How can a small helical protein grip a surface that mixes greasy side chains, charged groups and exposed backbone? Nonpolar patches need covering, while any polar group that loses its water needs a new partner. Here the surface belongs to a PilZ domain-containing protein from Alphaproteobacteria, and the binder is a 64-residue minibinder.

Target sequence: MFNISKFTNPSASTQPLERRMAPRRNTYIEAEISFEKTRLPCIIRDVSEGGAKLEVAKVAGIPNLFQLHAPGHQPQACRVAWRAIREMGVAYLDVD

Starting binder: SPNEVQLKKLNAQLEAAQKEAEKNPSEAIEKKIATLRAQIQEVIEQEARERRQQRQLRRALKAG

Structure prediction before any mutation:
Amino acid sequence: MFNISKFTNPSASTQPLERRMAPRRNTYIEAEISFEKTRLPCIIRDVSEGGAKLEVAKVAGIPNLFQLHAPGHQPQACRVAWRAIREMGVAYLDVD
Amino acid sequence: SPNEVQLKKLNAQLEAAQKEAEKNPSEAIEKKIATLRAQIQEVIEQEARERRQQRQLRRALKAG
């Protein structure tokens, strides 16, 4: 299970007071995605228990299903929830 | 499932809004796109909460 709480620092002194109603956190985590024989760099920008927002150089050519590789975590299967040009929202796929 | 039906509906609306933004860019259509993306994210979070609740129930029943 991808533990989202490890990506947020609730006690950081320079962060503004949290005002969000949903459990989402702004982040800047360098990571990779992989599909078939391709690995691409990405930035994890917004994390929650159900998904994340990823920045990539371009979304074109990235399939709906891929693995997300974040530092210190097991690979996380993801499904694309929405696409823009250089960012996409993803949902985590859990194992049964 | 209700979440899958809602996600399908929201994704169709998002696709239509993105096509409209390509034809007629505006601040209003960009706000609609942002709203749709937020709504999709909220459904994803609801699914995650439901799975967590089910997992917690199964653990409690096994712990006896």

All structures and outcomes here are computed predictions, not measurements. Each candidate is made from the working design, the best so far, and compared with it.

At the start, the binder's L14, R37 and I40 gather around the target's W82. The binder's second helix continues past the target's R24, its S48 to G50 loop and A91.

Problem. What happens when N11F and Q18W put two aromatic rings on the binder's first helix?

Solution. The candidate scores far below the starting design and is dropped. N11 only grazes the target's A81, while Q18 hydrogen-bonds to the backbone of target R83. With both rings present, no reliable pose emerges. Crowding or the lost bond could be responsible, and the swaps cannot be judged separately.

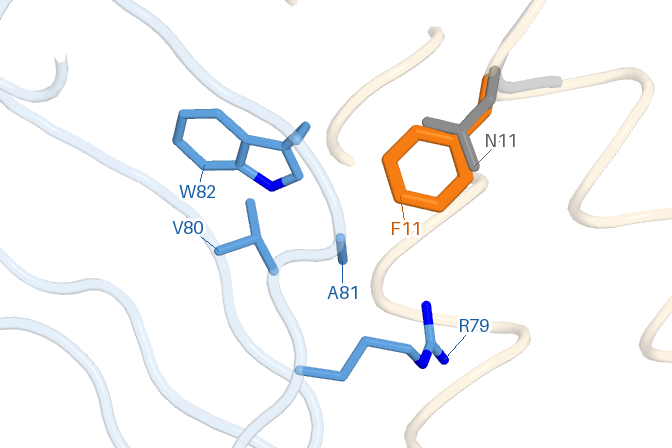
N11F, laid onto the earlier pose, near target R79, V80, A81 and W82, with the old side chain gray, the new one orange and target residues blue. These views use one predicted model apiece and draw its polar contacts as dashes; the text follows the consensus of the predictions, so the two can differ.

Problem. R37K and E45D keep both charges on the second helix but alter their reach. How does the pair fare?

Solution. It is predicted to strengthen binding greatly and becomes the working design. K37 rests on target W82, as the arginine does, and adds a salt bridge to E87. D45 keeps the glutamate's hydrogen bonds to target S48 and the G50 backbone and adds a salt bridge to R24. Binder N11 now bonds to the backbone of target A81, and binder I44 also touches A81. Better charge pairing probably helps, though neither swap can claim the gain alone.

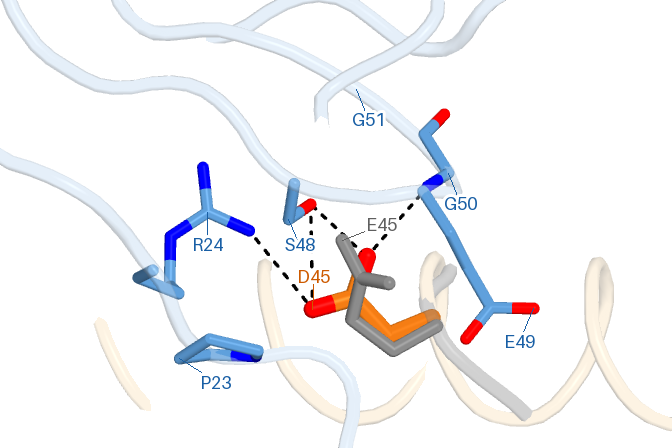
E45D beside target R24, S48, E49 and G50.

Problem. What does L14I, which moves a side-chain branch on the first helix, do?

Solution. This swap is predicted to weaken binding, so L14 stays. Both isomers lie against target W82, but binder N11 and I44 lose their contacts with A81, and binder R51 loses a salt bridge to target D94. Branching next to the backbone may change how the binder sits.

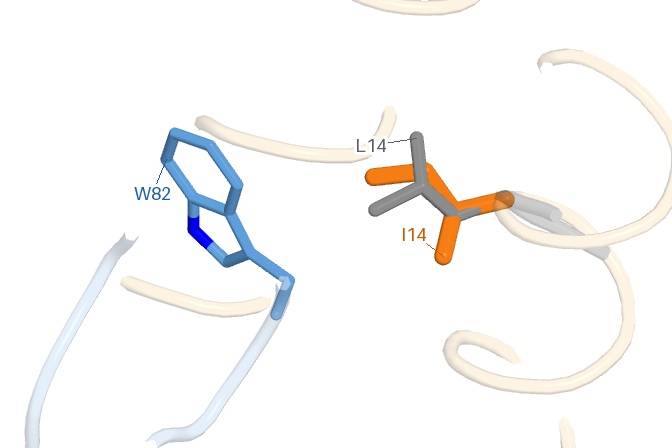
L14I against target W82.

Problem. How does the larger side chain of I44W fare midway along the second helix?

Solution. The candidate scores about level with the working design and is not kept. Isoleucine covers target G50, A81 and A91. Tryptophan covers R79 and A91, while binder I40 picks up A81. The ring appears to trade one set of contacts for another.

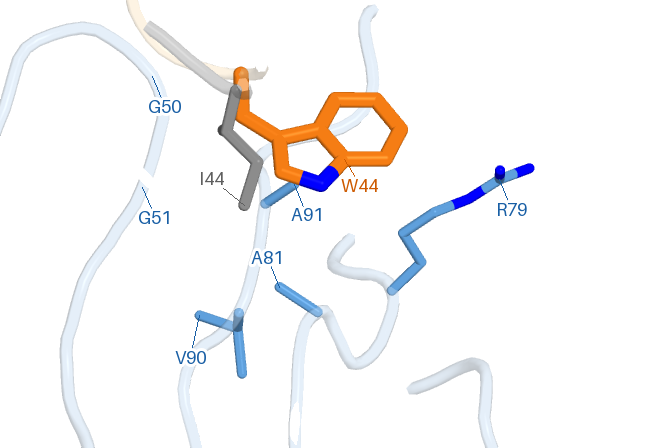
I44W near target G50, R79, A81 and A91.

Problem. What follows from N11H, an imidazole in place of an amide on the first helix?

Solution. Predicted binding diminishes sharply, and N11 stays. Asparagine hydrogen-bonds to the backbone of target A81, whereas histidine merely brushes that residue. Although histidine can form such bonds, its ring probably lacks the geometry for this one.

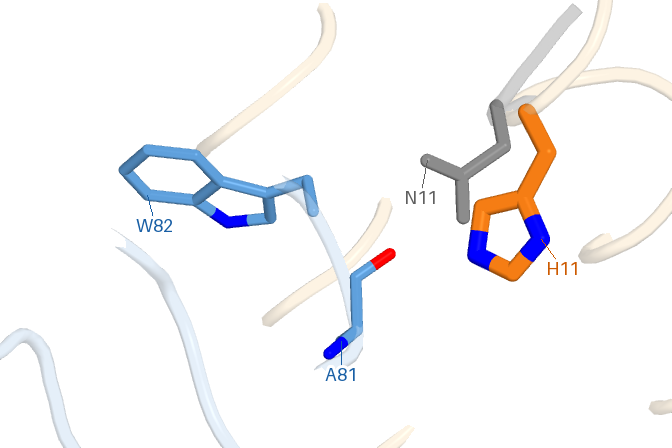
N11H beside target A81 and W82.

Problem. How does D45H, replacing an acid on the second helix, compare?

Solution. It scores far below the working design and is discarded. Aspartate pairs with target R24 and hydrogen-bonds to S48 and the G50 backbone. With histidine, the complex has no dependable pose. A bulkier, mostly neutral ring seems a poor substitute for a carboxylate that accepts several bonds.

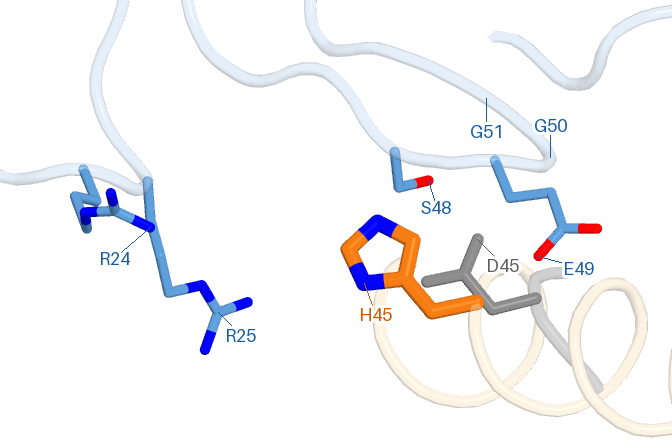
D45H near target R24, S48 and G50.

Problem. L14Q makes a first-helix position polar. What is the effect?

Solution. The swap is predicted to weaken binding greatly, so leucine remains. Glutamine still lies on target W82, but binder I44 loses touch with A81. An amide is likely a poorer cover for the indole ring. Together with the isoleucine result, this suggests that both shape and greasiness matter here.

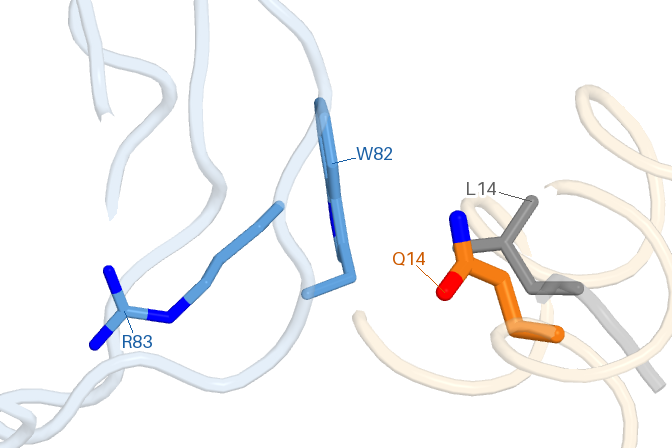
L14Q near target W82 and R83.

Problem. What does an aromatic ring on the second helix, Q41F, bring?

Solution. Predicted binding is essentially unchanged, and the swap is not adopted. Glutamine leans on target R24, while phenylalanine reaches R24, A52, K53, W82 and G89. The wider footprint earns nothing, perhaps because a nonpolar ring offers the charged groups there no hydrogen-bonding partner.

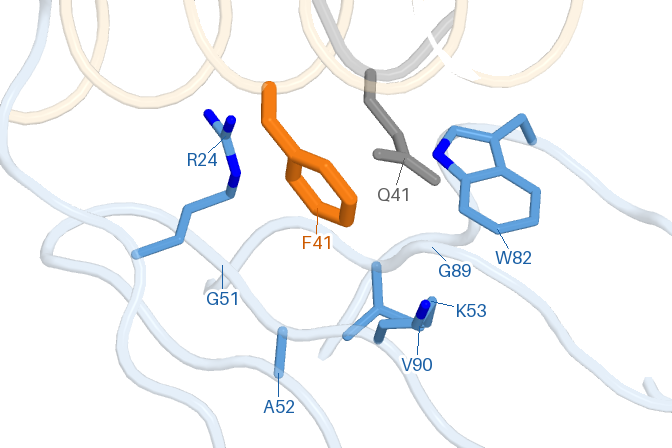
Q41F among target R24, A52, K53, W82 and G89.

Problem. A48G removes a single methyl group from the second helix. How does the candidate compare?

Solution. It scores far below the working design, and A48 stays. Alanine nestles against target E49, while glycine makes no lasting contact. Glycine also favors helices much less, so the cost may combine lost packing with a floppier backbone.

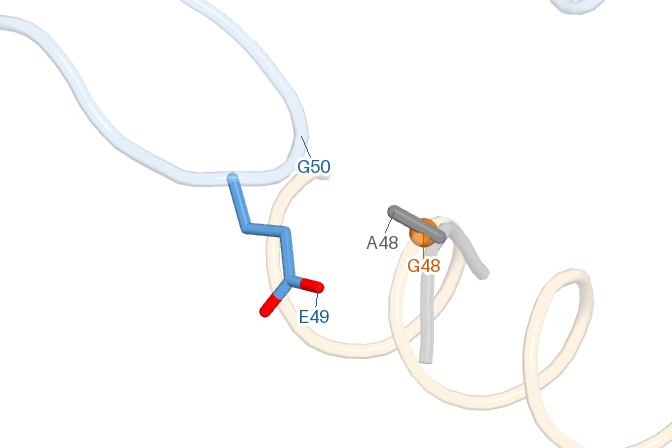
A48G beside target E49 and G50.

Problem. What happens when I44E places a charge on the second helix?

Solution. The swap is predicted to diminish binding and is left behind. Glutamate keeps the contacts with target A81 and A91 and forms a salt bridge with R79, but gives up G50. Stripping water from a carboxylate beside two alanines may cost more than the bridge repays.

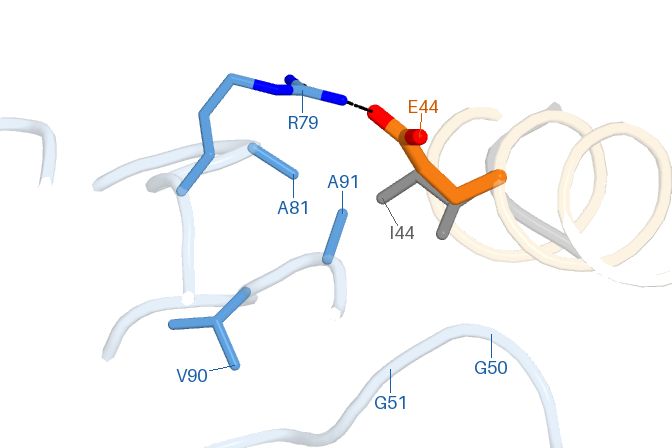
I44E near target G50, R79, A81 and A91.

Problem. Q18D and A48R add one charge to each helix. What results?

Solution. The pair scores far below the working design, and neither swap is kept. Q18 normally bonds to the backbone of target R83 and A48 touches E49, but this candidate finds no convincing pose. Aspartate may be too short or arginine too large, and the pairing hides which matters.

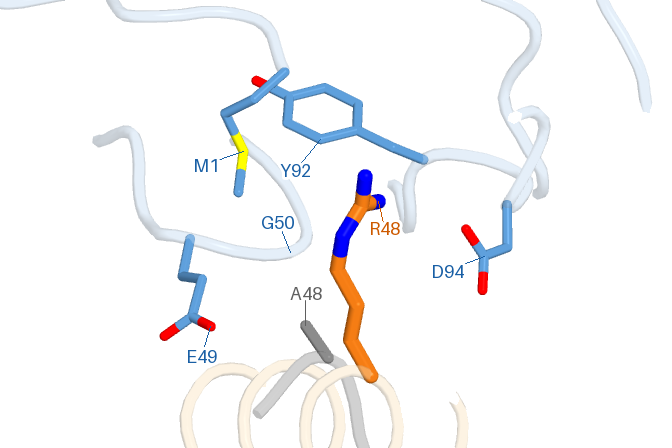
A48R near target E49, G50, Y92 and D94.

Problem. How does tryptophan fare on the first helix, as N11W?

Solution. A large loss of binding is predicted, so N11 remains. Asparagine bonds to the target's A81 backbone, while tryptophan leaves the binder's placement uncertain. Every ring tried here accompanies a steep drop, suggesting that the position suits a compact polar group.

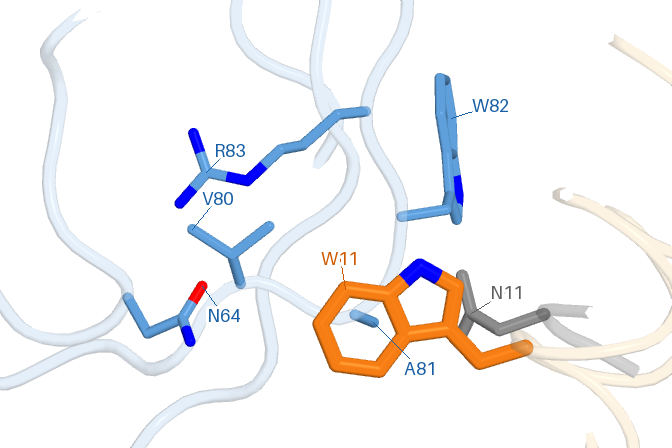
N11W near target V80, A81, W82 and R83.

Problem. I44V trims one carbon from a second-helix side chain. What is the outcome?

Solution. It is predicted to boost binding and joins the working design. Valine keeps isoleucine's contacts with target G50 and A91, and binder I40 takes over A81. Tryptophan produces that same handover without a gain, so the benefit more likely comes from a small nonpolar group fitting this patch snugly.

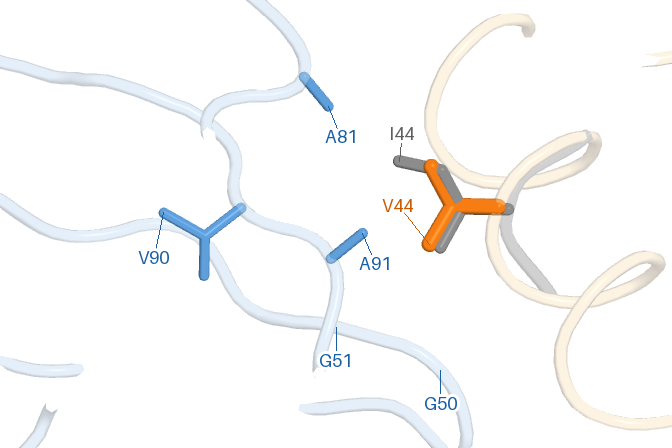
I44V near target G50, A81 and A91.

Problem. What does K31R, early in the second helix, change?

Solution. The candidate scores about the same as the working design, so K31 stays. Neither side chain holds a contact with the target. Binder R49 gains a salt bridge to target E49, far from the swap, with no evident benefit.

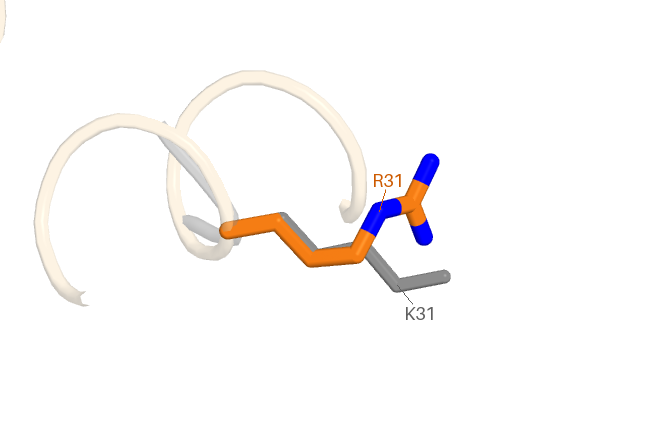
K31R, with no target residue close enough to be drawn.

Problem. How does K37F, a ring in place of a charge on the second helix, compare?

Solution. It is predicted to weaken binding severely and is set aside. Phenylalanine touches target W82, as lysine does, but cannot pair with E87. New contacts from binder D45 and R49 to target E49 do not compensate. Lysine's value probably lies in combining a greasy stem with a well-placed positive tip.

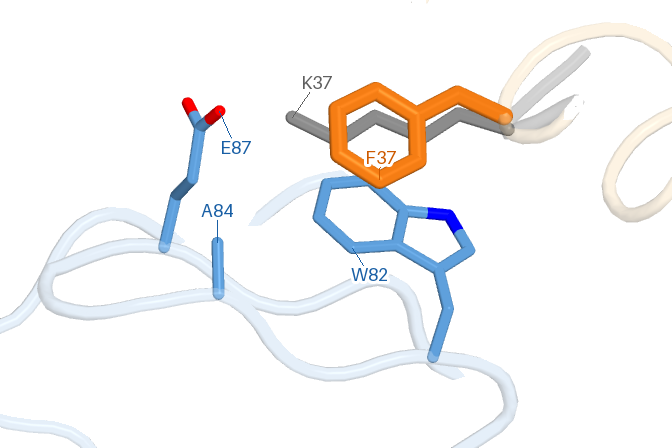
K37F near target W82, A84 and E87.

Problem. What does a short acid on the second helix, Q41D, do?

Solution. The candidate scores above the working design and replaces it. In the V44 design, glutamine only skims target G51, A52 and V90. Aspartate lies against R24, forms a salt bridge with it and hydrogen-bonds to W82. Binder A48 also regains its contact with target E49. These gains apparently outweigh the nearby negative charge of target D46 and the loss of binder D45's bond to G50.

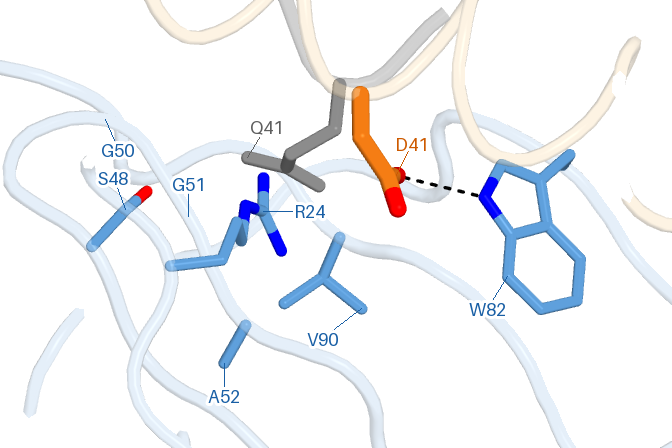
Q41D near target R24, G51, A52, W82 and V90.

Problem. What is the effect of R49Y, farther along the second helix?

Solution. Predicted binding holds about steady, and R49 stays. Arginine scarcely meets target P23 and E49. Tyrosine lies along R19, R20 and M21 and bonds to the backbone of the first two. Binder Q46 also reaches M21, while A48 leaves target E49. The contacts do not explain why so much new surface brings no gain.

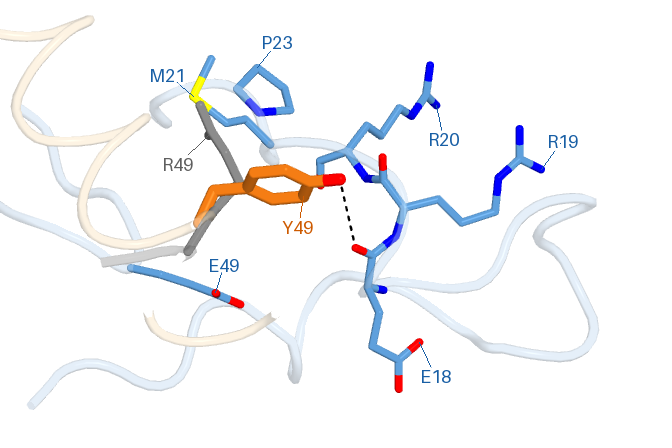
R49Y near target R19, R20, M21 and E49.

Problem. How does the second helix respond to D41P?

Solution. The candidate scores far below the working design, so D41 stays. Proline still touches target R24 but loses both the salt bridge and the bond to W82, and it may also strain the helix. Binder A48 loses its contact too. A restored bond from binder D45 to target G50 and a bridge from binder R49 to target E49 do not make up the difference.

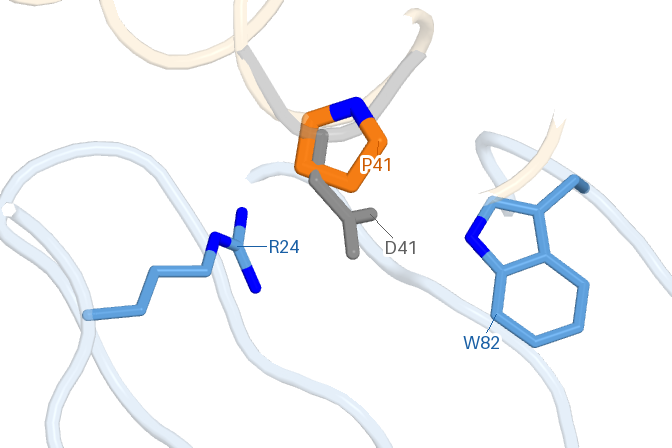
D41P beside target R24 and W82.

Problem. What happens when D45E restores the original, longer acid?

Solution. Predicted binding hardly moves, and D45 is retained. Glutamate keeps the bond to target S48 and gives up the R24 salt bridge, but rests on G50 and bonds to its backbone. With binder D41 available to pair with R24, either acid seems to serve. This hints that K37 drives the earlier paired gain, though the surroundings have since changed.

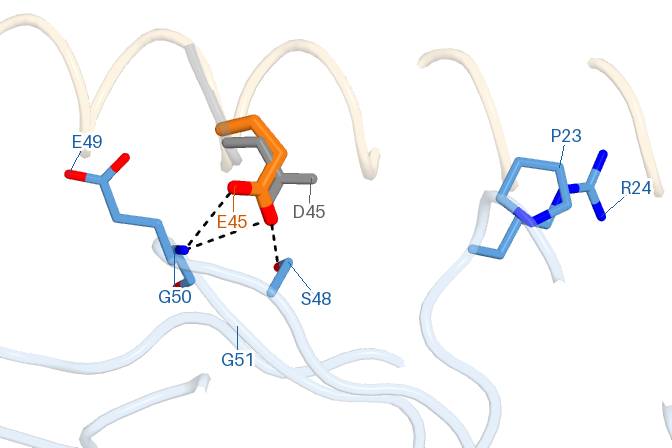
D45E near target R24, S48, E49 and G50.

The best design carries R37K, Q41D, I44V and E45D. It scores far above the start, and its interface is predicted with confidence.

Final binder: SPNEVQLKKLNAQLEAAQKEAEKNPSEAIEKKIATLKAQIDEVVDQEARERRQQRQLRRALKAG

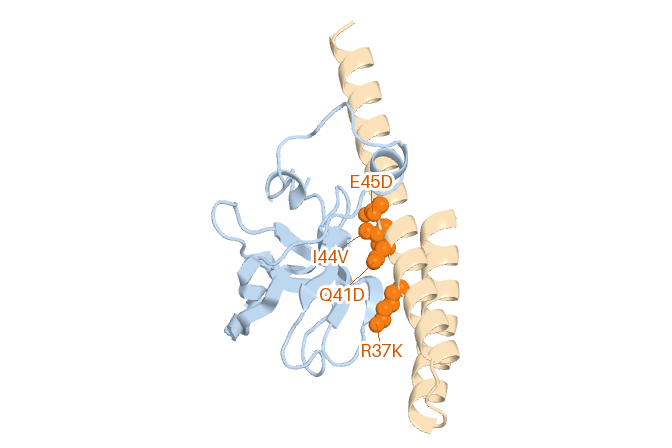
The whole final complex, with the target pale blue, the binder pale orange and the side chains that differ from the start as orange spheres.

The predictions favor a binder that surrounds target W82 with L14, I40 and the stem of K37, whose tip pairs with target E87. They favor acids near target R24: aspartate at binder position 41, and aspartate or glutamate at 45, bonding to target S48. Small nonpolar side chains suit the close approaches, with V44 over target G50 and A91, and A48 against target E49. N11 supplies a compact partner for the target's A81 backbone.

Binder Q18 bonds to the target's R83 backbone, and binder R51 and R52 pair with target D94 and E49, though none of these three is tested alone.

The predictions argue against rings at binder position 11, isoleucine or glutamine at 14, phenylalanine at 37, proline at 41, glutamate at 44, histidine at 45 and glycine at 48. Aromatic rings at 41, 44 and 49 are tolerated but bring no predicted gain, so matched size and charge appear to count for more than a larger footprint.